A tryptophan on a loop between two strands is the most distinctive residue of this site on the MmcQ/YjbR family DNA-binding protein from Actinomadura rudentiformis. The binder is a 78-residue miniprotein. All structures and outcomes here are model predictions, and experiments might show something different.

Target: MLESVSEAQTVREIALSLPGAQEKPAWGQVTFRVTKGIFASLSDDETSMGFRFPKDERTEMIAAEPRKFFVQPGHDDRYNWLRVHLAALDDDELRDIIVDSWRQLASKRLVAEYEAD

Starting binder: PPPPYSAIEIALALIRYGNFRLARRAADGTYYLYDAYGNLYTFNPDEDPEYSEEDIAILFGPAAVRAVRRARYDDDDD

Co-folded model of the target and the binder:
Amino acid sequence: MLESVSEAQTVREIALSLPGAQEKPAWGQVTFRVTKGIFASLSDDETSMGFRFPKDERTEMIAAEPRKFFVQPGHDDRYNWLRVHLAALDDDELRDIIVDSWRQLASKRLVAEYEAD
Amino acid sequence: PPPPYSAIEIALALIRYGNFRLARRAADGTYYLYDAYGNLYTFNPDEDPEYSEEDIAILFGPAAVRAVRRARYDDDDD
């Protein structure tokens, strides 16, 4: 069975559907943000996505699926950030990841708007 | 956590402590910076938001976080 894997355009579609989300070029990098900060980014070659994820939970996530999730050593180590290879995701998984990241930064009003839809 | 950083504040810190150089300012207000490796970074202070330390770490890495912290400390002492 051929199943669609996630692509950078799918990241844009999902991220920009969320209340308060904007795509902003940030210093030449593709990022998606709300007022409080960046909830997702695309790598320069658009093959991976970064997102907010608790640093104290990510070691188990990487251990469970090491071909899918990663950090940049020396870059992400002290921050609540995780990266995923888009080719390893279907769109439902990608949506869950993006929404969970956005929810960590979205105001209560934006979350209520999302949940009313 | 420290107050968020403007794009100008980050740029000045990176130039001062991060080995970035300002290459040009375009007529539309866009600033062009290069790091020590020749990578290009652009921003427009009229359009860019303020950035948290986590945003800076995501965009530039931990050395940039150290640079902006140092720049604020030095400015407070001066």

At the start, binder I10, Y41, F43, Y51 and F60 surround that tryptophan, target W27, while the binder's second helix lies across the neighbouring strands. Mutations always refer to the binder, and each step is compared with the parent, the best design so far.

## Step 1

Q: Which binds more strongly, A7V/F43H/D48K/E54Q or the parent?

A: The parent, by prediction, and the variant has no reliable placement. F43H puts a more polar ring beside target W27, which A7 and D48 only graze. E54Q removes the charge that pairs with target R52. Either loss could matter, but neither is isolated.

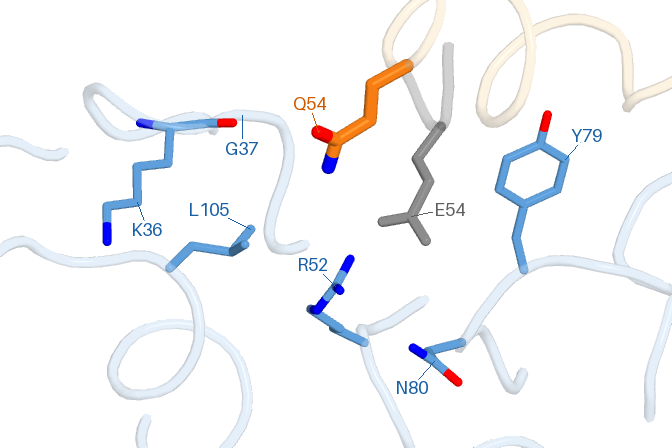
E54Q near target R52, Y79 and N80, with the old side chain gray, the new one orange and target residues blue. Only one of the repeated predictions is pictured each time, with dashes for its possible hydrogen bonds; some don't hold up in repeat predictions, and the text doesn't count them.

## Step 2

Q: Is A7Y/Y34E tighter, looser or the same?

A: Looser, the model predicts, with no dependable pose. A7Y enlarges a first-helix residue near target W27. Strand residue Y34 has no lasting target contact, so glutamate there might act by disturbing the binder's fold.

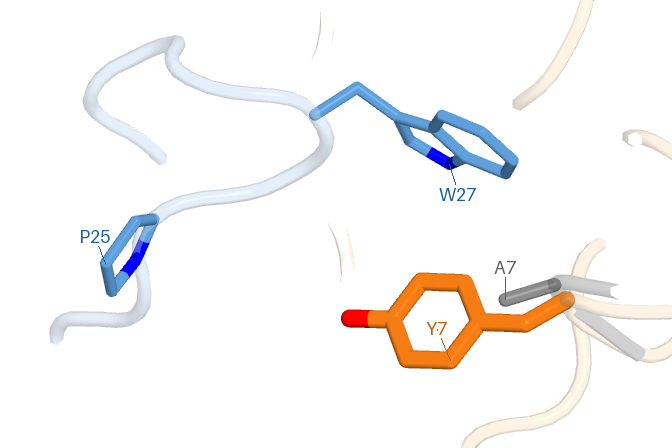
A7Y with target P25 and W27.

## Step 3

Q: Would binding suffer with D55V/L59N?

A: Yes, predicted binding suffers badly, and the pose is uncertain. In the second helix, D55 pairs with target R52 and hydrogen-bonds to the backbone of target I38, while L59 rests against target A26, Q29 and I38. Valine cannot make those polar bonds, and asparagine is a poor substitute for leucine's nonpolar surface.

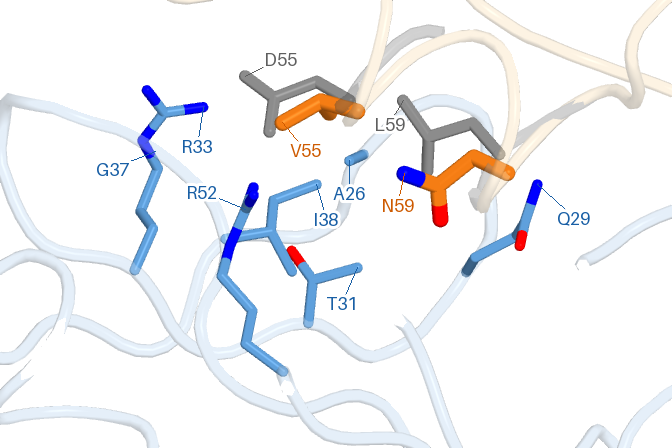
D55V/L59N laid onto the parent's pose, with target A26, Q29, I38 and R52.

## Step 4

Q: How does A7Y/I10V/Y41L/P49D rank against the parent?

A: The variant is predicted to be stronger and becomes the parent. Y7 lies against target W27 and hydrogen-bonds to it, and the smaller V10 and L41 still touch it. Loop residue 49 trades proline's contact with target R33 for a salt bridge to target K24.

Binder F43 loses its contact with the tryptophan, and Y51 its hydrogen bond. The new bonds plausibly outweigh this, though credit belongs to the set. Evidently A7Y, also in step 2, can be accommodated.

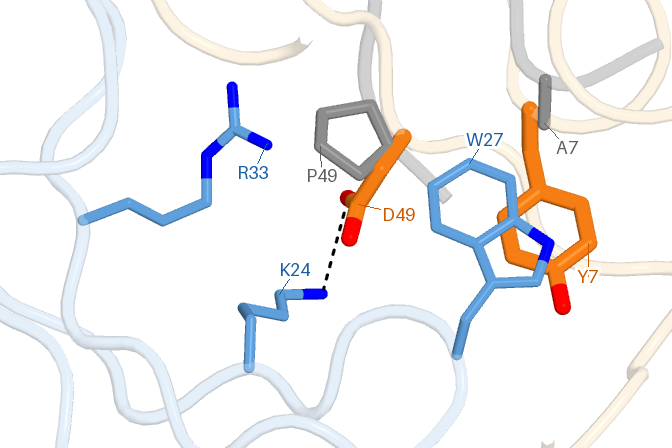
P49D and A7Y with target K24, W27 and R33.

## Step 5

Q: What is the verdict on Y7R/I58R/F60K/P62A?

A: Much looser in the prediction, with no settled pose. Y7 and F60 cover target W27, I58 meets target W81, and P62 touches target H75. Placing positive charges at the tryptophan contacts, on an already basic surface, is a likely cause.

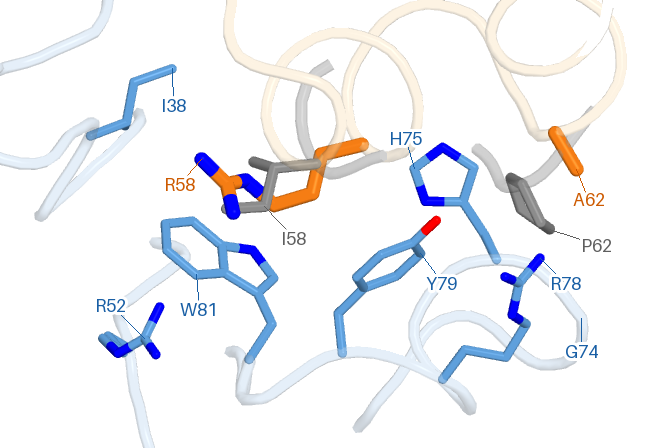
I58R and P62A with target R52, H75 and W81.

## Step 6

Q: If L41Y/D76E is made, does binding suffer?

A: Yes, it is expected to. Tyrosine touches target W27 as leucine does, but binder Y7 loses its hydrogen bond to that residue. Binder position 76, in the third helix, stays clear of the target either way. The lost bond may explain the drop.

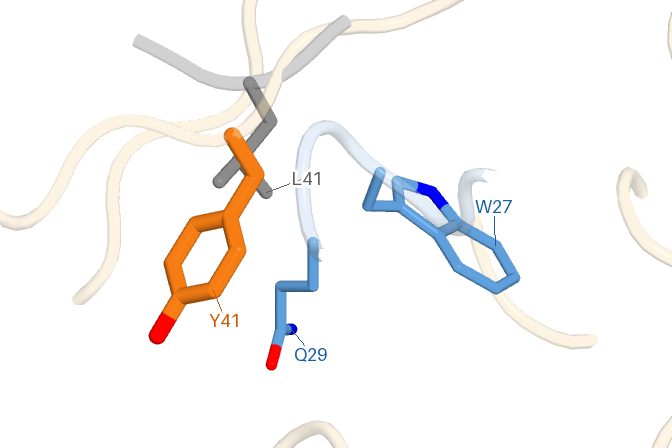
L41Y with target W27 and Q29.

## Step 7

Q: Which is stronger, F60L or the parent?

A: The parent, by a wide predicted margin, and the variant cannot be placed reliably. F60 ends the second helix and leans on target W27. Among its present neighbours, the smaller leucine may leave the pocket poorly filled.

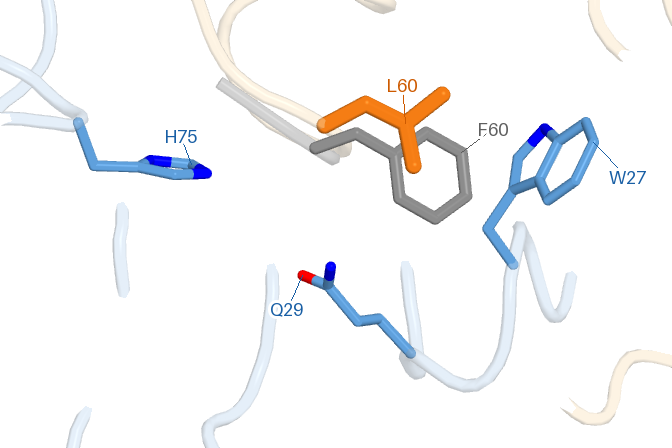
F60L with target W27, Q29 and H75.

## Step 8

Q: Tighter, looser or the same with Y7F/F60L/G61S/V65L?

A: Far looser, as modelled, and without a trustworthy pose. Y7F deletes the hydroxyl available to bond with target W27. G61S alters a turn whose backbone bonds to target H75, and V65L enlarges a residue that just reaches target Y79. F60L alone already costs heavily, so the others cannot be judged.

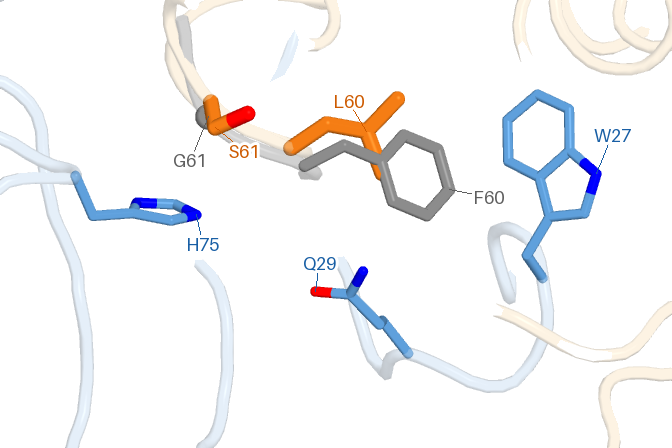
F60L and G61S laid onto the parent's pose, with target W27, Q29 and H75.

## Step 9

Q: Does N39R/F60L cost the binder anything?

A: Yes, predicted binding falls sharply. Strand position 39 makes no stable contact with either side chain. L60 reaches target W27, as binder L14 and F43 now do, but Y7 loses its hydrogen bond and Y51 its contact there. The pocket appears to rearrange unfavorably.

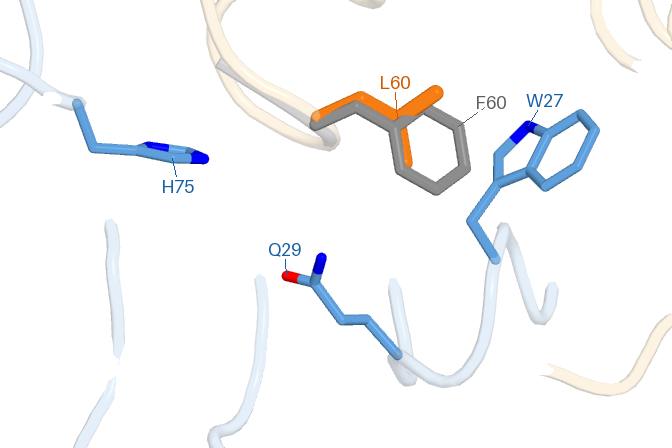
F60L with target W27, Q29 and H75.

## Step 10

Q: Where does L41I/G61Y rank against the parent?

A: Far below it in predicted binding, with an unresolved pose. L41I changes the branching of a side chain against target W27. G61Y puts a bulky ring in the turn that bonds to target H75, where glycine's flexibility may be needed.

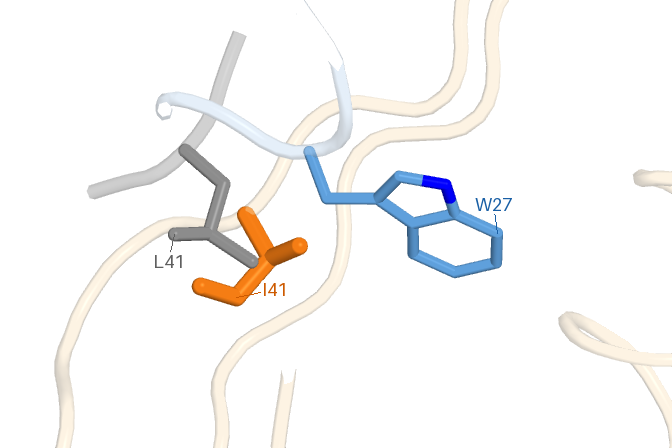
L41I with target W27.

## Step 11

Q: What is the verdict on Y51F/F60L?

A: Tighter, the model predicts, and both mutations carry forward. Without its hydroxyl, loop residue 51 touches target A26 as well as W27. L60 keeps its tryptophan contact and F43 regains one. The backbone of binder D48 bonds to target K24, and D49 pairs with target R33. Hydrogen bonds from binder Y7, E50 and D55 are lost.

Since F60L alone does badly, Y51F makes the difference here, perhaps by letting the pocket close differently. Y51F by itself is untested.

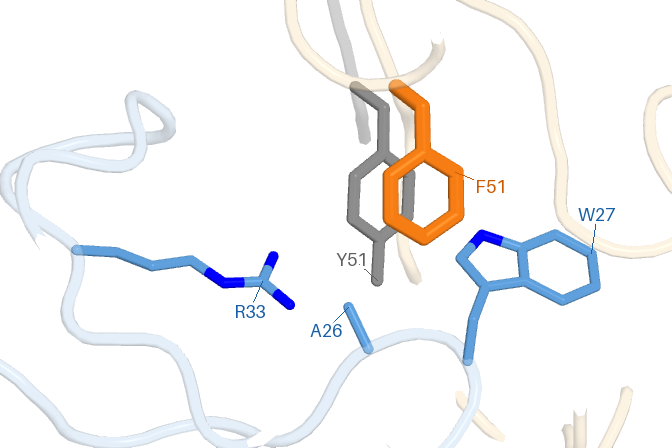
Y51F with target A26, W27 and R33.

## Step 12

Q: Would F43Y hurt binding?

A: Yes, severely in the prediction. This strand residue still meets target W27, but binder D48 loses its backbone bond to target K24. The added hydroxyl may fit poorly and shift the nearby loop.

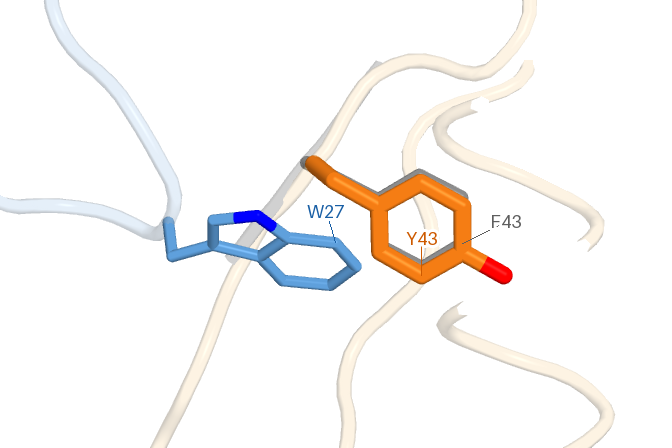
F43Y with target W27.

## Step 13

Q: Which binds more strongly, F43A or the parent?

A: The parent is computed to be far stronger. Alanine still touches target W27, but binder L59 no longer does, and the D48 bond to target K24 disappears again. New links from binder D46 to target K24 and from binder E54 to target N80 do not compensate. Position 43 seems to need phenylalanine's bulk without an added polar group.

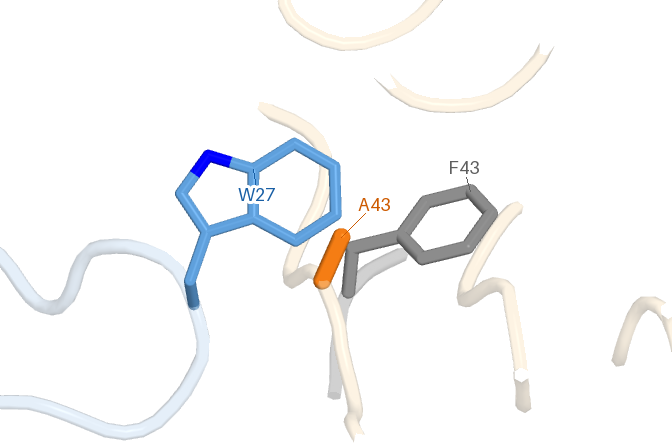
F43A with target W27.

## Step 14

Q: Is L41V/T42A/F51Y/L59Y tighter, looser or the same?

A: Much looser by prediction, with no credible pose. L41V shrinks a contact with target W27, T42A alters the strand that pairs with target G28, and F51Y restores the hydroxyl that goes poorly with L60. L59Y may also crowd target A26, Q29 and I38.

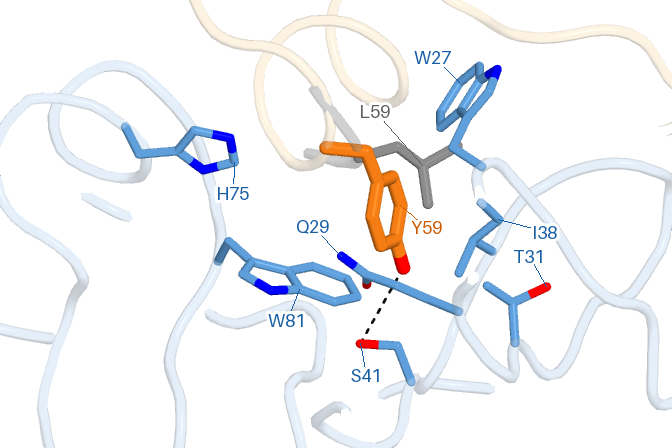
L59Y with target W27, Q29, I38 and W81.

## Step 15

Q: If T42S/P62D is made, does binding suffer?

A: No, it is predicted to improve, making this the parent. S42 keeps the backbone bond to target G28. At the start of the third helix, D62 forms a backbone bond with target G74, plausibly using the amide hydrogen that proline lacks, although it sits near the like charge of target D77.

The backbones of binder A57 and I58 replace G61 in bonding to target H75, while L41 and L59 ease away from target W27. Neither mutation is tested alone.

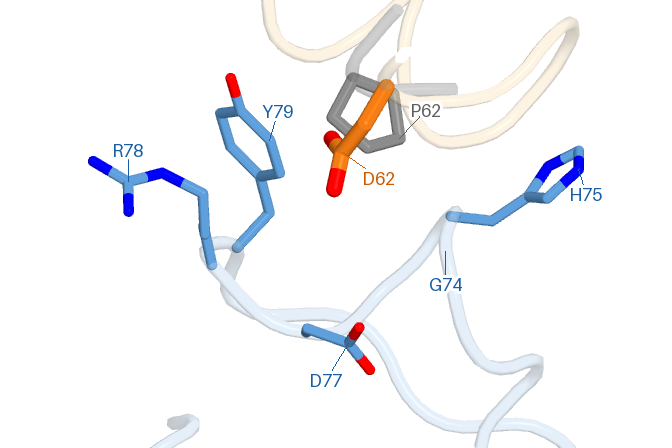
P62D with target G74, H75, D77 and R78.

## Step 16

Q: How does L41Y rank against the parent?

A: The variant appears stronger in the model and is kept. Leucine now only brushes target W27 and Q29. The larger tyrosine sits against the tryptophan, and binder L59 regains contact too, suggesting that a gap is filled. The different result in step 6 could reflect either D76E or the earlier surroundings.

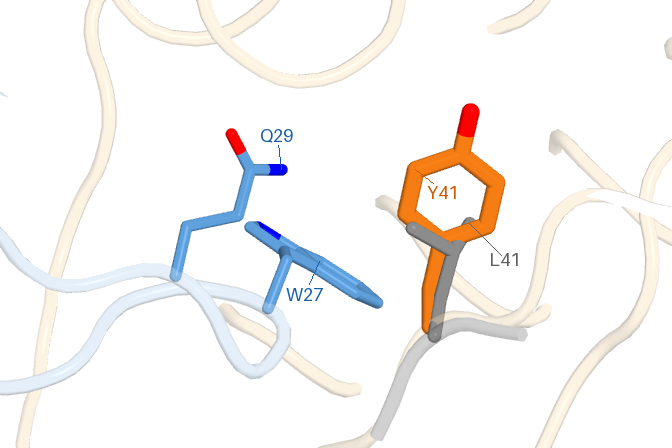
L41Y with target W27 and Q29.

## Step 17

Q: Tighter, looser or the same with A13G/F43Y?

A: Far looser, as computed. Y43 loses hold of target W27. Binder Y7 and S42 lose their bonds to the backbone of target W27 and G28, and F51 leaves target A26. Position 13 is off the interface, though glycine may weaken its helix. The result fits the earlier cost of F43Y.

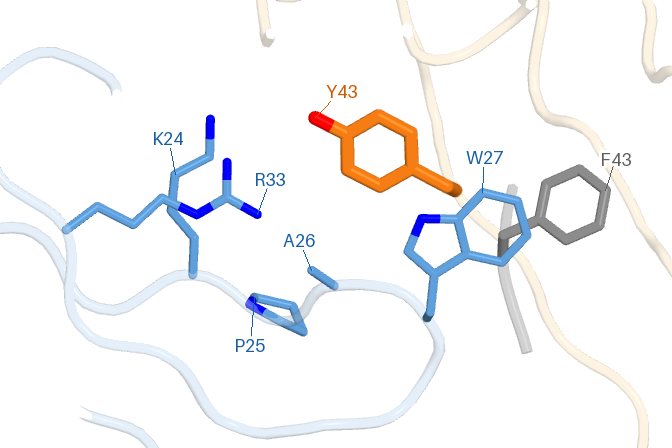
F43Y with target K24, A26 and W27.

## Step 18

Q: Would binding suffer with L33I/S42A/E53R/L59N?

A: Yes, heavily by prediction, and the pose is unclear. Binder L33 and E53 only skim target W27 and Y79, respectively, and S42 bonds through its backbone. L59N is the likeliest culprit, putting a polar group against target A26 and W27, but it is not isolated.

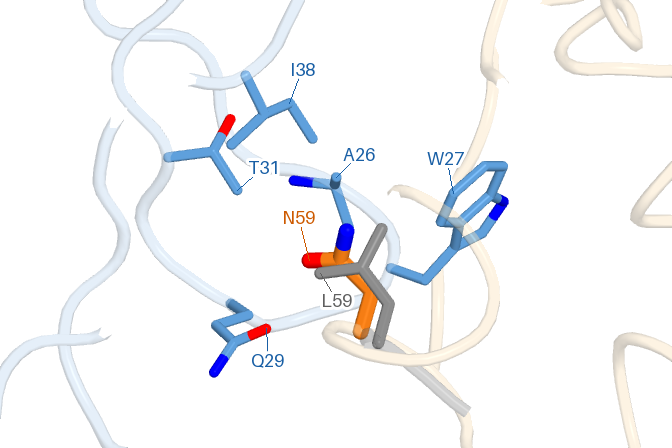
L59N with target A26, W27, Q29 and I38.

## Step 19

Q: Which is stronger, N39R/F43Y or the parent?

A: The parent, according to the model. R39 reaches target Q72 and Y43 stays against target W27, but binder A57 and I58 lose their backbone bonds to target H75, and I58 another to target R83. Those losses probably outweigh the new contact.

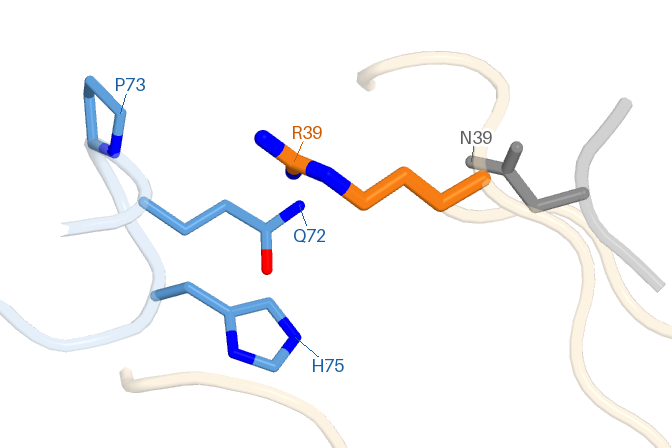
N39R with target Q72, P73 and H75.

## What this target wants

The best design is the one from step 16, carrying A7Y/I10V/T42S/P49D/Y51F/F60L/P62D. It has a confidently modelled interface and is predicted to bind far better than the start.

Final binder: PPPPYSYIEVALALIRYGNFRLARRAADGTYYLYDAYGNLYSFNPDEDDEFSEEDIAILLGDAAVRAVRRARYDDDDD

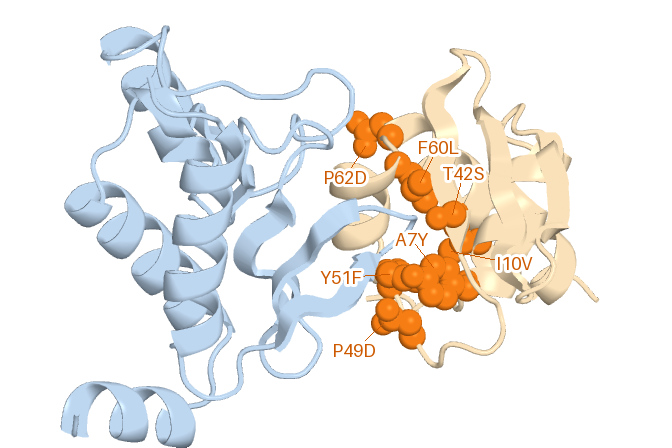
The final complex, with the target pale blue, the binder pale orange and side chains that differ from the start as orange spheres.

The predictions favor a closely fitted aromatic and aliphatic pocket around target W27, built from binder Y7, V10, Y41, F43, F51, L59 and L60, with I58 against target W81. These positions depend on each other: L60 is favored with F51 but not with Y51.

Around the pocket, they favor acidic binder residues facing basic target ones: D49 with K24 and R33, E54 and D55 with R52, and D62 with R78. Backbone bonds from binder S42, A57, I58 and D62 secure target G28, H75 and G74.

The clearest things to avoid are tyrosine or alanine at binder position 43. Positive charges against the tryptophans, asparagine or tyrosine at 59, and replacing G61 also look unfavorable, though that evidence comes only from combined mutations.